Side-chain replacements in a nanobody directed at CdiI

The target was CdiI from Gammaproteobacteria.

Target sequence: MNIIYFWYGENGNKEPGCRSDVLSDDGLDLLACLFTDHGGQKYESSLAWLDEGLSRVNQVELGTLKVSDWSRDSWGVELKNGMARIYSLYDEDCSIAIALDDFKKALLGWEKFIQAG

Starting nanobody, numbered sequentially rather than by an antibody scheme: QLQLVESGGGLVQPGGSLRLSCEASGSTFLISEMAWYRQAPGKQRELVAWIVDEDIRNYADSVKGRFTISRDNAKNTVYLQMNSLRPEDTAIYYCAAHLIPSTGARLHWGKGTPVTVSS

Backbone model:
């Protein structure tokens, strides 16, 4: 799994982005969909919710929870059995599963990237 | 409609070089990023190289030091210089682009250009 974080846009109006090879059958980047889904809010307003996502990943990893879900405005992830299934809230056929450890690393990297900016 | 046209693929010996080009046309939107992906037979498509603007570049670990991505914004063209090619680099190489103002994860894909590295 490859993932890259970046800033785009003009000085003073930067937006964070990411690019991965976690693709749907149609070639849609599902990690990017989940991570950039700020529900029409500025990305800074979602930092507390990213922390909650990491907490849920840790609880499933440790076995404190058998299953958890972390959803945003249009995209979500189901966490269970060492897997993270990224899915669309509006298209039931649009999903992909990756290793929970890979998802954890990606989400942690995303949060740290945003905080450093 | 945005169209991405890859060129420069072909058959090359191990240790050889190829330069891929991807020209974007037919769009009124600004291209915020361009990337090269590749897909070997029976494998998932993987991100290989990525560029934002002219100076922010990233590479998959498997190609670092061998591949160089570059961009000519005046021509809306991205290049992939591939050196020290190995048989495991054999794949169809796809160009992908993300447009401004269309934010989010939607990528526009080219049709791909095949690269074969074989003796």
């Amino acid at each position: 799994m490859n993932i890259i974080y970046f800033w785009y846009g003009e000085n003073g109006n930067k937006e964070p982005g990411c690019r991965s090879d976690v693709l749907s059958d149609d070639g849609l980047d599902l990690l990017a969909c989940l991570f950039t889904d700020h529900g029409g809010q500025k990305y800074e307003s979602s930092l507390a919710w990213l922390d909650e996502g990491l907490s849920r990943v840790n609880q499933v990893e440790l076995g404190t929870l058998k299953v958890s879900d972390w959803s945003r405005d249009s995209w979500g992830v189901e966490l269970k059995n060492g897997m993270a299934r990224i899915y669309s809230l509006y298209d039931e056929d649009c999903s992909i599963a990756i290793a929970l450890d890979d998802f954890k690393k990606a989400l942690l990297g995303w949060e740290k990237f945003i905080q450093a900016g | 409609q945005l169209q991405l046209v890859e060129s420069g693929g072909g058959l090359v010996q191990p240790g050889g070089s190829l330069r891929l080009s991807c020209e974007a046309s037919g769009s009124t939107f600004l291209i915020s990023e361009m990337a090269w992906y590749r897909q070997a037979p029976g494998k998932q498509r993987e991100l290989v190289a990525w560029i934002v603007d002219e100076d922010i570049r990233n590479y998959a670990d498997s190609v670092k030091g061998r591949f160089t991505i570059s961009r000519d914004n005046a021509k809306n063209t991205v290049y992939l210089q591939m050196n020290s090619l190995r048989p495991e680099d054999t794949a169809i190489y796809y160009c992908a682009a993300h447009l401004i103002p269309s934010t989010g994860a939607r990528l526009h894909w080219g049709k791909g250009t095949p690269v074969t590295v074989s003796s």

All structures and effects on binding were computed with a model, not measured.

1. The first variant changed histidine 98 to threonine in the binder's CDR3, where the histidine had only grazed the target's Arg19. Predicted binding was stronger than for the starting design. Thr98 made equally marginal contact with Arg19, so the contacts did not explain the gain, although a smaller side chain may have suited the base of the loop. This variant became the baseline.

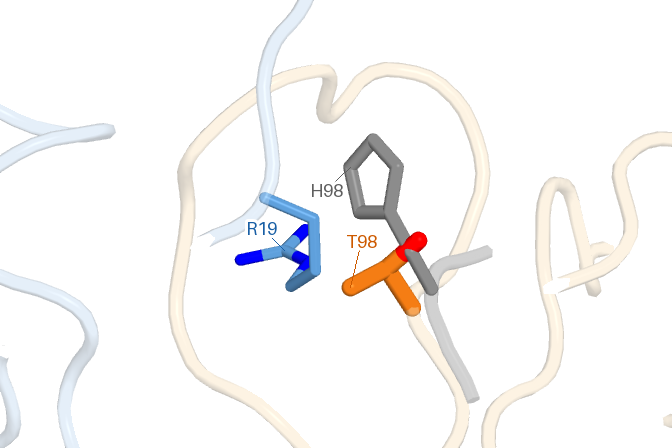
Histidine 98 to threonine beside target Arg19, with the old side chain in gray, the new one in orange and the target in blue. Dashes in these pictures mark polar contacts in a single prediction; some don't hold up in repeat predictions, and the text doesn't count them.

2. The replacement of threonine 103 by asparagine altered a CDR3 residue that had rested against the target's Tyr8. In modelled binding, the comparison with the baseline ended in a tie. Asn103 made a backbone hydrogen bond to target Thr36, and the main chains of binder Ala105 and target Asp29 also became hydrogen-bonded. These bonds may merely have offset the lost packing on Tyr8. Thr103 was retained.

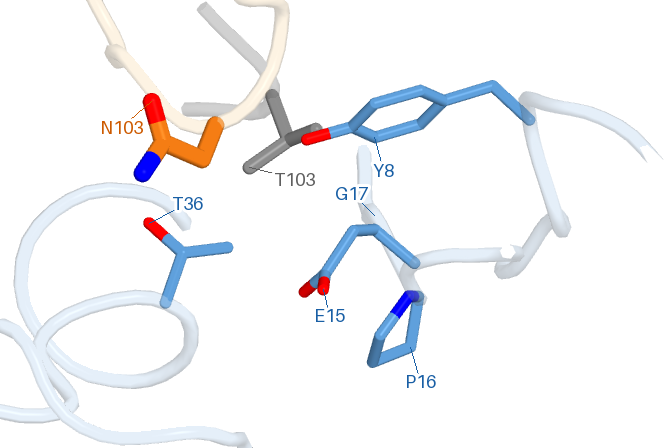
Threonine 103 to asparagine, with target Tyr8, Glu15, Pro16, Gly17 and Thr36.

3. In CDR1, serine 32, which had no persistent contact with the target, was changed to isoleucine. The predicted outcome, relative to the baseline, was neither a gain nor a loss. Ile32 reached the target's Tyr8, but this nonpolar contact was apparently too little to matter, and the replacement was not kept.

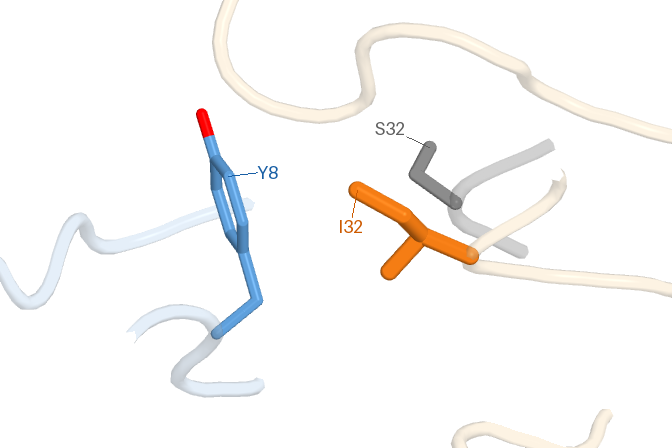
Serine 32 to isoleucine, with target Tyr8.

4. The change of glutamate 33 to tyrosine involved a CDR1 residue that had lain against the target's Phe6 and formed a salt bridge with its Arg19. Computed binding was far weaker than for the baseline. The variant could not be placed reliably on the target, so its contacts were unknown. A neutral ring could not have sustained the ion pair, which was the likely cause. Glu33 stayed.

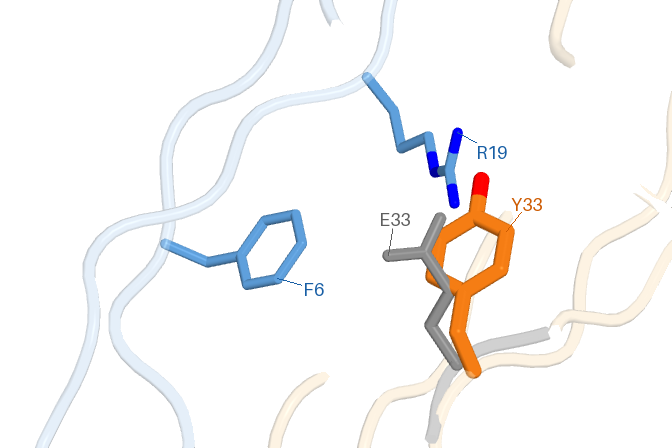
Glutamate 33 to tyrosine, with target Phe6 and Arg19.

5. Isoleucine 100, a CDR3 residue without a stable partner on the target, was changed to leucine. Variant and baseline came out even in predicted binding. Leu100 likewise made no lasting contact, although the binder's Ser102 now touched target Tyr8. Exchanging isomers at an unengaged position probably altered little, and the baseline stood.

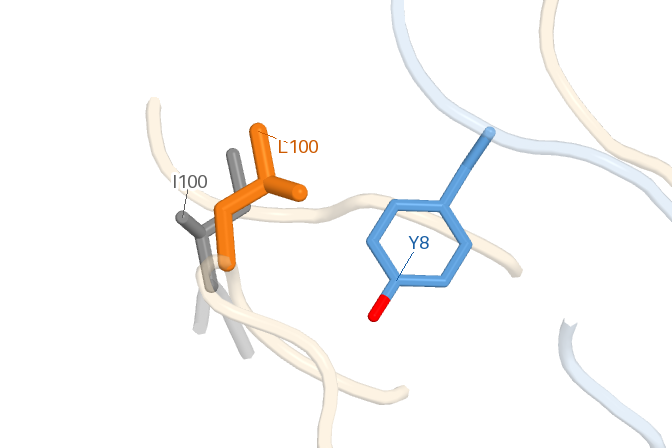
Isoleucine 100 to leucine, with target Tyr8.

6. Leucine 107 in CDR3, which had packed against the target's Arg19, was changed to lysine. Set against the baseline, the modelled result was a large loss. No dependable binding arrangement emerged. The replacement presumably traded a nonpolar contact for a positive charge beside the positively charged arginine. Leu107 was kept.

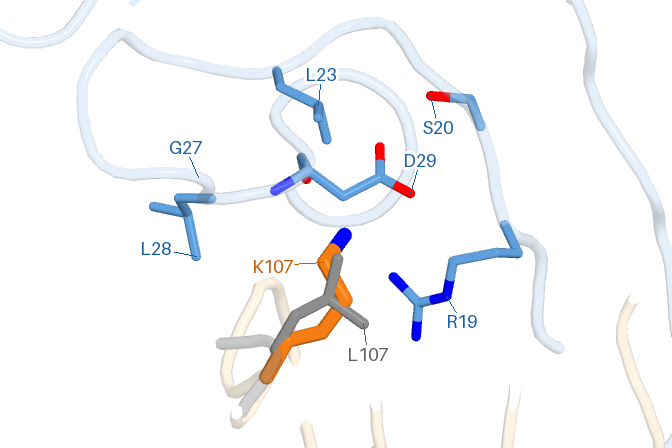
Leucine 107 to lysine, with the variant laid onto the earlier design's pose among target Arg19, Ser20, Leu23, Gly27, Leu28 and Asp29.

7. This variant changed serine 32 to tyrosine, at the CDR1 position where serine had no regular partner. Binding was predicted to be weaker than for the baseline. Tyr32 did not settle on the target either. Elsewhere, binder Glu33 and Glu46 gained hydrogen bonds to target Tyr8 and Asn2, respectively, and binder Leu47 met target Ser20. However, binder Leu107 left target Arg19, and binder Trp109 lost its hydrogen bond to the backbone of target Gly27. The rearrangement seemed to cost more than it returned, and it was not carried forward.

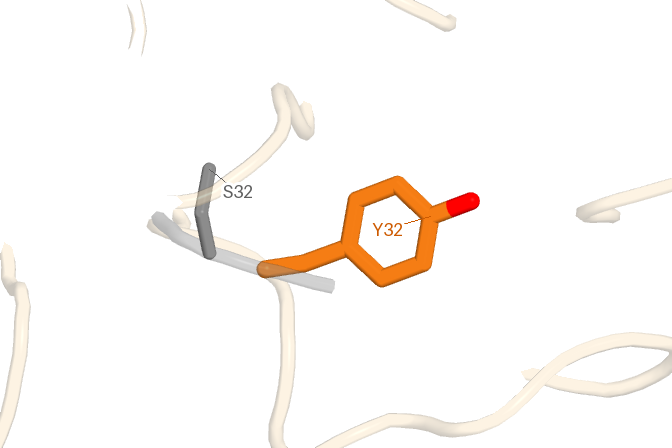
Serine 32 to tyrosine, with the old binder laid onto the new pose and no target residue near enough to be drawn.

8. Glutamate 33, the CDR1 partner of the target's Phe6 and Arg19, was changed to arginine. In computed binding, the advantage went to the baseline by a wide margin. The model found no trustworthy placement for the variant. Reversing the charge probably turned attraction to Arg19 into repulsion, and the replacement was dropped.

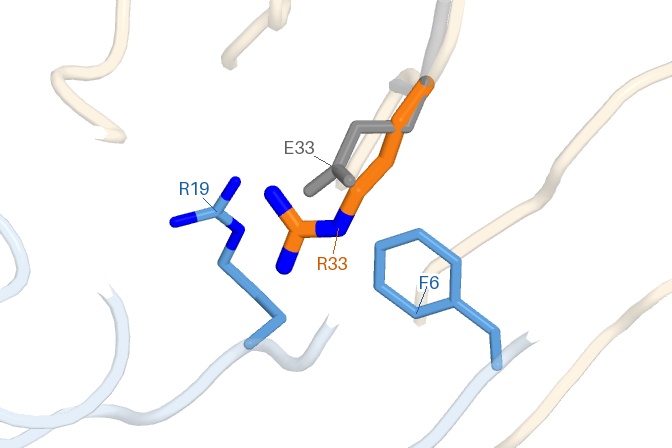
Glutamate 33 to arginine, with the variant laid onto the earlier design's pose beside target Phe6 and Arg19.

9. Serine 32, still without a lasting target contact, was changed to phenylalanine. With the baseline as reference, the predicted outcome was a gain. Phe32 lay against both Phe6 and Tyr8 on a target strand, and binder Leu47 added a backbone hydrogen bond to target Asn2. The ring plausibly spanned an aromatic patch that isoleucine had reached only in part, whereas tyrosine's hydroxyl may have been hard to accommodate in the same orientation. This variant became the baseline.

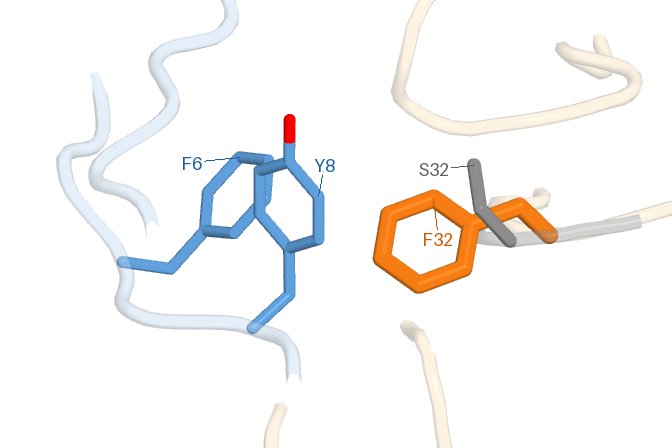
Serine 32 to phenylalanine, with target Phe6 and Tyr8.

10. With Phe32 now beside it in CDR1, glutamate 33 was again changed to arginine. In this baseline the glutamate's contact had been its salt bridge to target Arg19. Modelled binding fell far below that of the baseline. Once more the complex had no reliable geometry, suggesting that the neighboring ring could not make up for bringing like charges together. Glu33 remained.

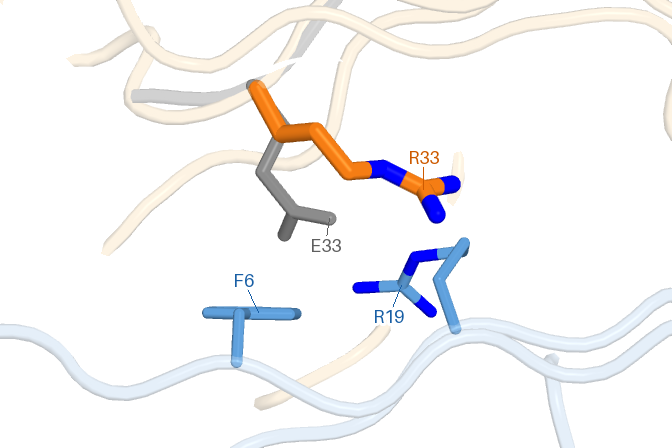
Glutamate 33 to arginine, superimposed on the earlier design's pose, with target Phe6 and Arg19.

11. Alanine 105 in CDR3, which had touched Cys33 on a target helix, was changed to leucine. The predicted comparison strongly favored the baseline. Leu105 contacted target Ala32 as well as Cys33, and binder Arg106 formed a salt bridge with target Asp26, but the hydrogen bond from binder Trp109 to target Gly27 disappeared. The added bulk may have wedged the loop against the helix and disturbed its surroundings. The variant was set aside.

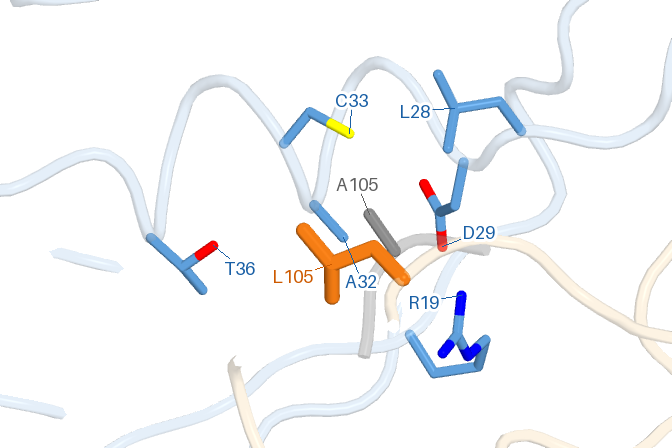
Alanine 105 to leucine, with target Arg19, Leu28, Asp29, Ala32, Cys33 and Thr36.

12. The change of glutamate 33 to tryptophan replaced the CDR1 side chain paired with target Arg19. Relative to the baseline, the computed outcome was a heavy loss. No binding mode could be assigned with confidence. Like tyrosine and arginine, tryptophan was larger than glutamate and lacked its negative charge, so the missing salt bridge, perhaps with crowding, offered a common explanation. The baseline was unchanged.

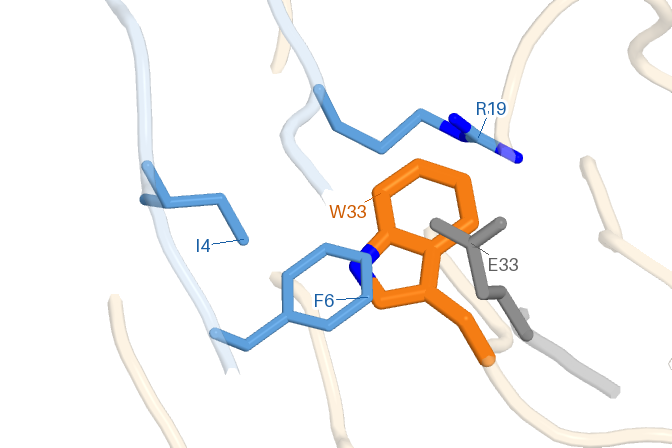
Glutamate 33 to tryptophan, with target Ile4, Phe6 and Arg19.

13. Leucine 107, the CDR3 residue resting on target Arg19, was changed to tyrosine. Expected binding strength was much lower than for the baseline. Tyr107 kept that contact and added a hydrogen bond to target Asp29, yet binder Phe32 parted from target Phe6 and binder Trp109 lost its bond to target Gly27. Together with the lysine result, this suggested a site suited to a nonpolar side chain of moderate size. Leucine was retained.

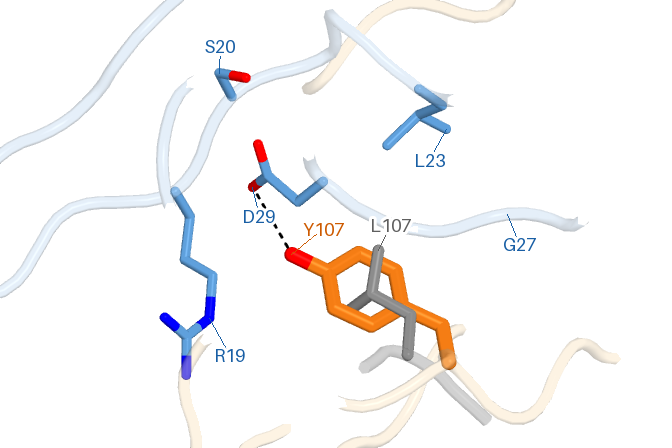
Leucine 107 to tyrosine, with target Arg19, Ser20, Leu23, Gly27 and Asp29.

14. In CDR2, asparagine 58, which had leaned on the target's Ile4, was changed to lysine. In predicted binding, the variant held the advantage over the baseline. Lys58 touched the same residue and formed no salt bridge, leaving the improvement without a clear cause. Its longer hydrocarbon stem may have covered Ile4 better than the short amide had. This variant became the baseline.

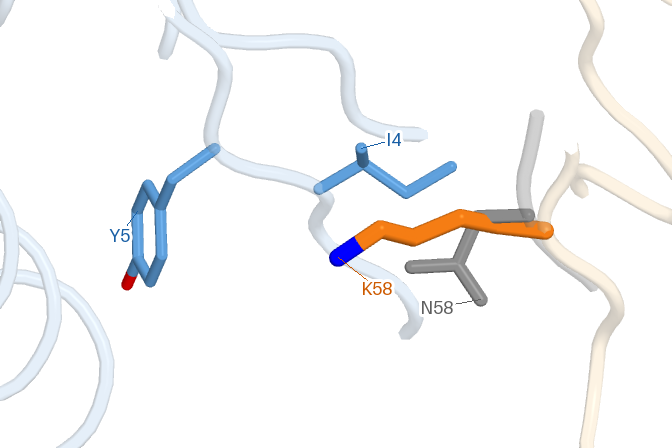
Asparagine 58 to lysine, with target Ile4 and Tyr5.

15. Proline 101 in CDR3, which had only brushed target Tyr8, was changed to methionine. The modelled result, compared with the baseline, was a large loss. Met101 packed against target Tyr8 and Glu15. Binder Glu33 gained a hydrogen bond to Tyr8, and binder Lys58 and Arg106 reached target Phe6 and Asp26, respectively. Meanwhile, binder Phe32 lost both aromatic partners, and binder Arg45 left target Leu23. Methionine may have competed with Phe32, or the loop may have needed proline's rigidity. Pro101 stayed.

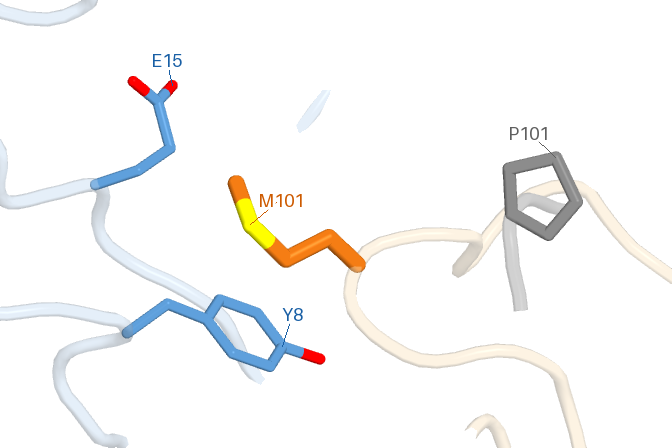
Proline 101 to methionine, with the old binder laid onto the new pose beside target Tyr8 and Glu15.

16. Tryptophan 50 in CDR2, which had covered the target's Ile4, Phe6 and Arg19, was changed to tyrosine. Binding was computed to be far weaker than for the baseline. Tyr50 had the same partners, but packing was lost between binder Arg45 and target Leu23, and between binder Leu47 and target Asp21. The smaller, more polar ring probably filled the site less well and altered how the framework sat. Trp50 was kept.

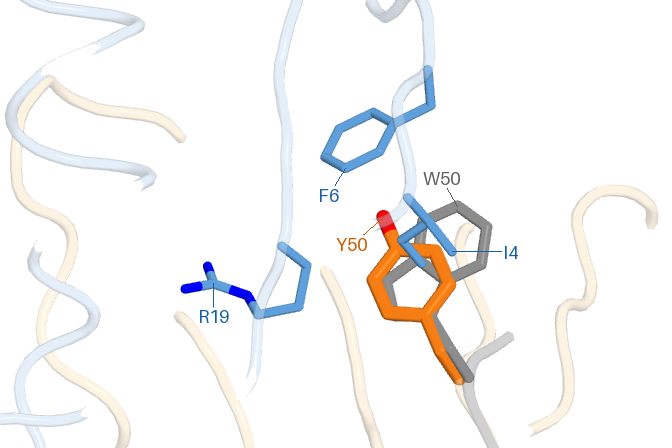
Tryptophan 50 to tyrosine, with target Ile4, Phe6 and Arg19.

17. Arginine 106 in CDR3, in only glancing contact with target Leu28, was changed to isoleucine. The baseline came out far ahead in predicted binding. The variant's position on the target was uncertain, and the arginine's faint contact did not account for so large an effect. A branched, nonpolar residue may have reshaped the loop or removed attraction to the target's Asp26 and Asp29. The replacement was not adopted.

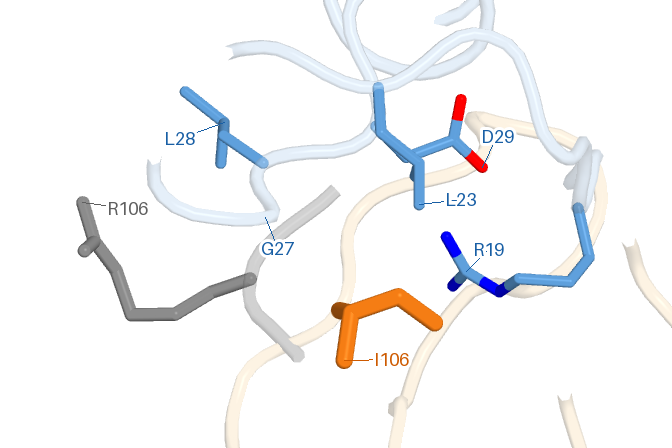
Arginine 106 to isoleucine, with the variant laid onto the earlier design's pose among target Arg19, Leu23, Gly27, Leu28 and Asp29.

18. Alanine 105, the CDR3 residue against target Cys33, was changed to glycine. Judged against the baseline, the computed outcome was a gain. In place of that packing, Gly105 formed a main-chain hydrogen bond with the backbone of target Asp29, while binder Lys58 gained one to the backbone of target Tyr5. Glycine's small size and flexibility probably let the loop settle more comfortably. The Asp29 bond alone was unlikely to be the reason, since it had appeared without benefit in variant 2. This variant became the baseline.

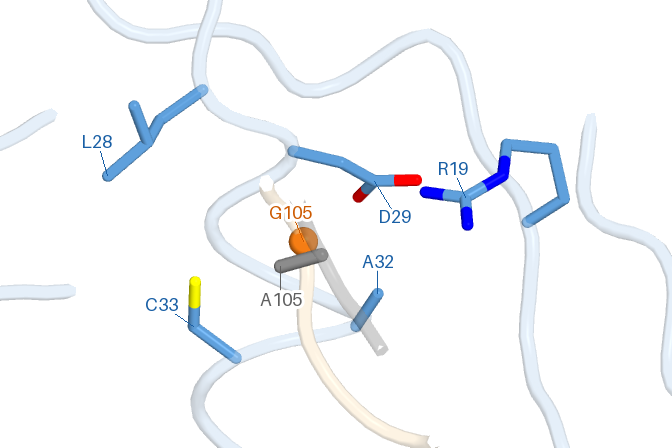
Alanine 105 to glycine, with target Arg19, Leu28, Asp29, Ala32 and Cys33.

19. Glycine 105, whose backbone had bonded to that of target Asp29, was changed to methionine. Predicted binding was weaker than for the baseline. Met105 lacked the bond and merely skimmed target Leu28 and Cys33, and binder Glu33 lost its packing on target Phe6. As with leucine, a large side chain apparently hindered the loop's fit beside the helix. Gly105 was retained.

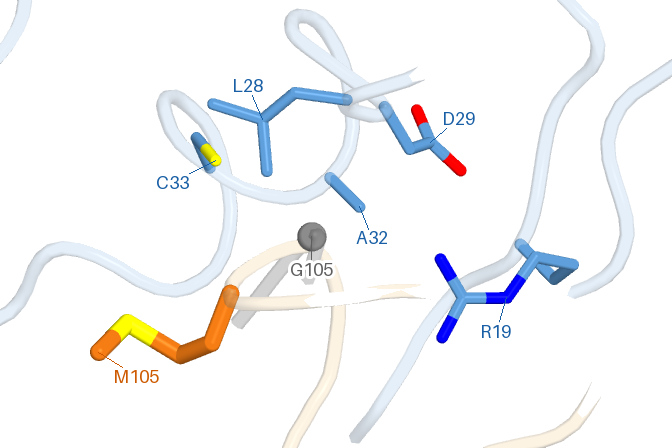
Glycine 105 to methionine, with target Arg19, Leu28, Asp29, Ala32 and Cys33.

The best design was variant 18, which combined histidine 98 to threonine, serine 32 to phenylalanine, asparagine 58 to lysine and alanine 105 to glycine. Its predicted binding was far better than that of the starting nanobody, and its interface was modelled with confidence.

Final sequence: QLQLVESGGGLVQPGGSLRLSCEASGSTFLIFEMAWYRQAPGKQRELVAWIVDEDIRKYADSVKGRFTISRDNAKNTVYLQMNSLRPEDTAIYYCAATLIPSTGGRLHWGKGTPVTVSS

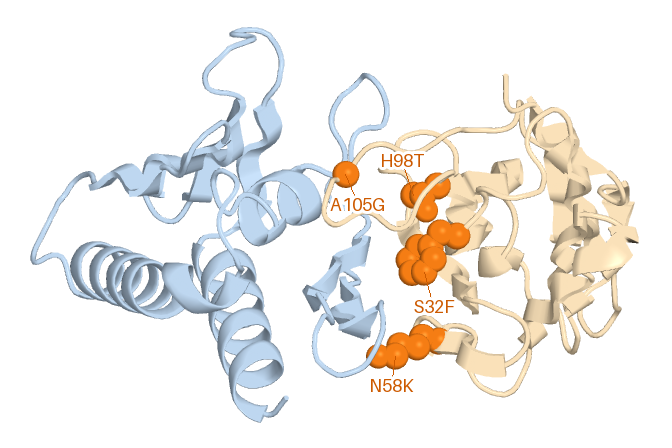
The whole final complex, with the target in pale blue, the binder in pale orange and the side chains that differ from the start as orange spheres.

The predictions favored a binder that surrounded the target's Arg19 with complementary chemistry: a carboxylate at position 33, a broad indole at 50 and a medium-sized aliphatic side chain at 107. Every replacement tried at these positions was heavily penalized. Along the target strand bearing Ile4, Phe6 and Tyr8, they favored largely nonpolar cover from binder Trp50, Phe32 and Lys58, with the lysine also bonding to the strand's backbone.

The framework carried much of the remaining modelled interface. Binder Tyr37, Arg45 and Trp109 gathered around target Leu23, and binder Leu47 lay against target Ile4, Arg19 and Asp21. Hydrogen bonds involving backbone atoms joined Tyr37 to target Ser20, Leu47 to target Asn2 and Asp21, and Trp109 to target Gly27. These framework positions were not varied, so their preferences remained untested. In CDR3, the predictions favored threonine at 98, proline at 101, glycine at 105 and arginine at 106, even where direct contact was slight.

The changes to avoid, on these predictions, were removing the acid at 33, shrinking the ring at 50, adding bulk at 105, and placing tyrosine at 32 or either lysine or tyrosine at 107. Extra contacts were a poor guide on their own: variants that gained them while giving up the Trp109 hydrogen bond or the aromatic packing of Phe32 were all predicted to bind more weakly.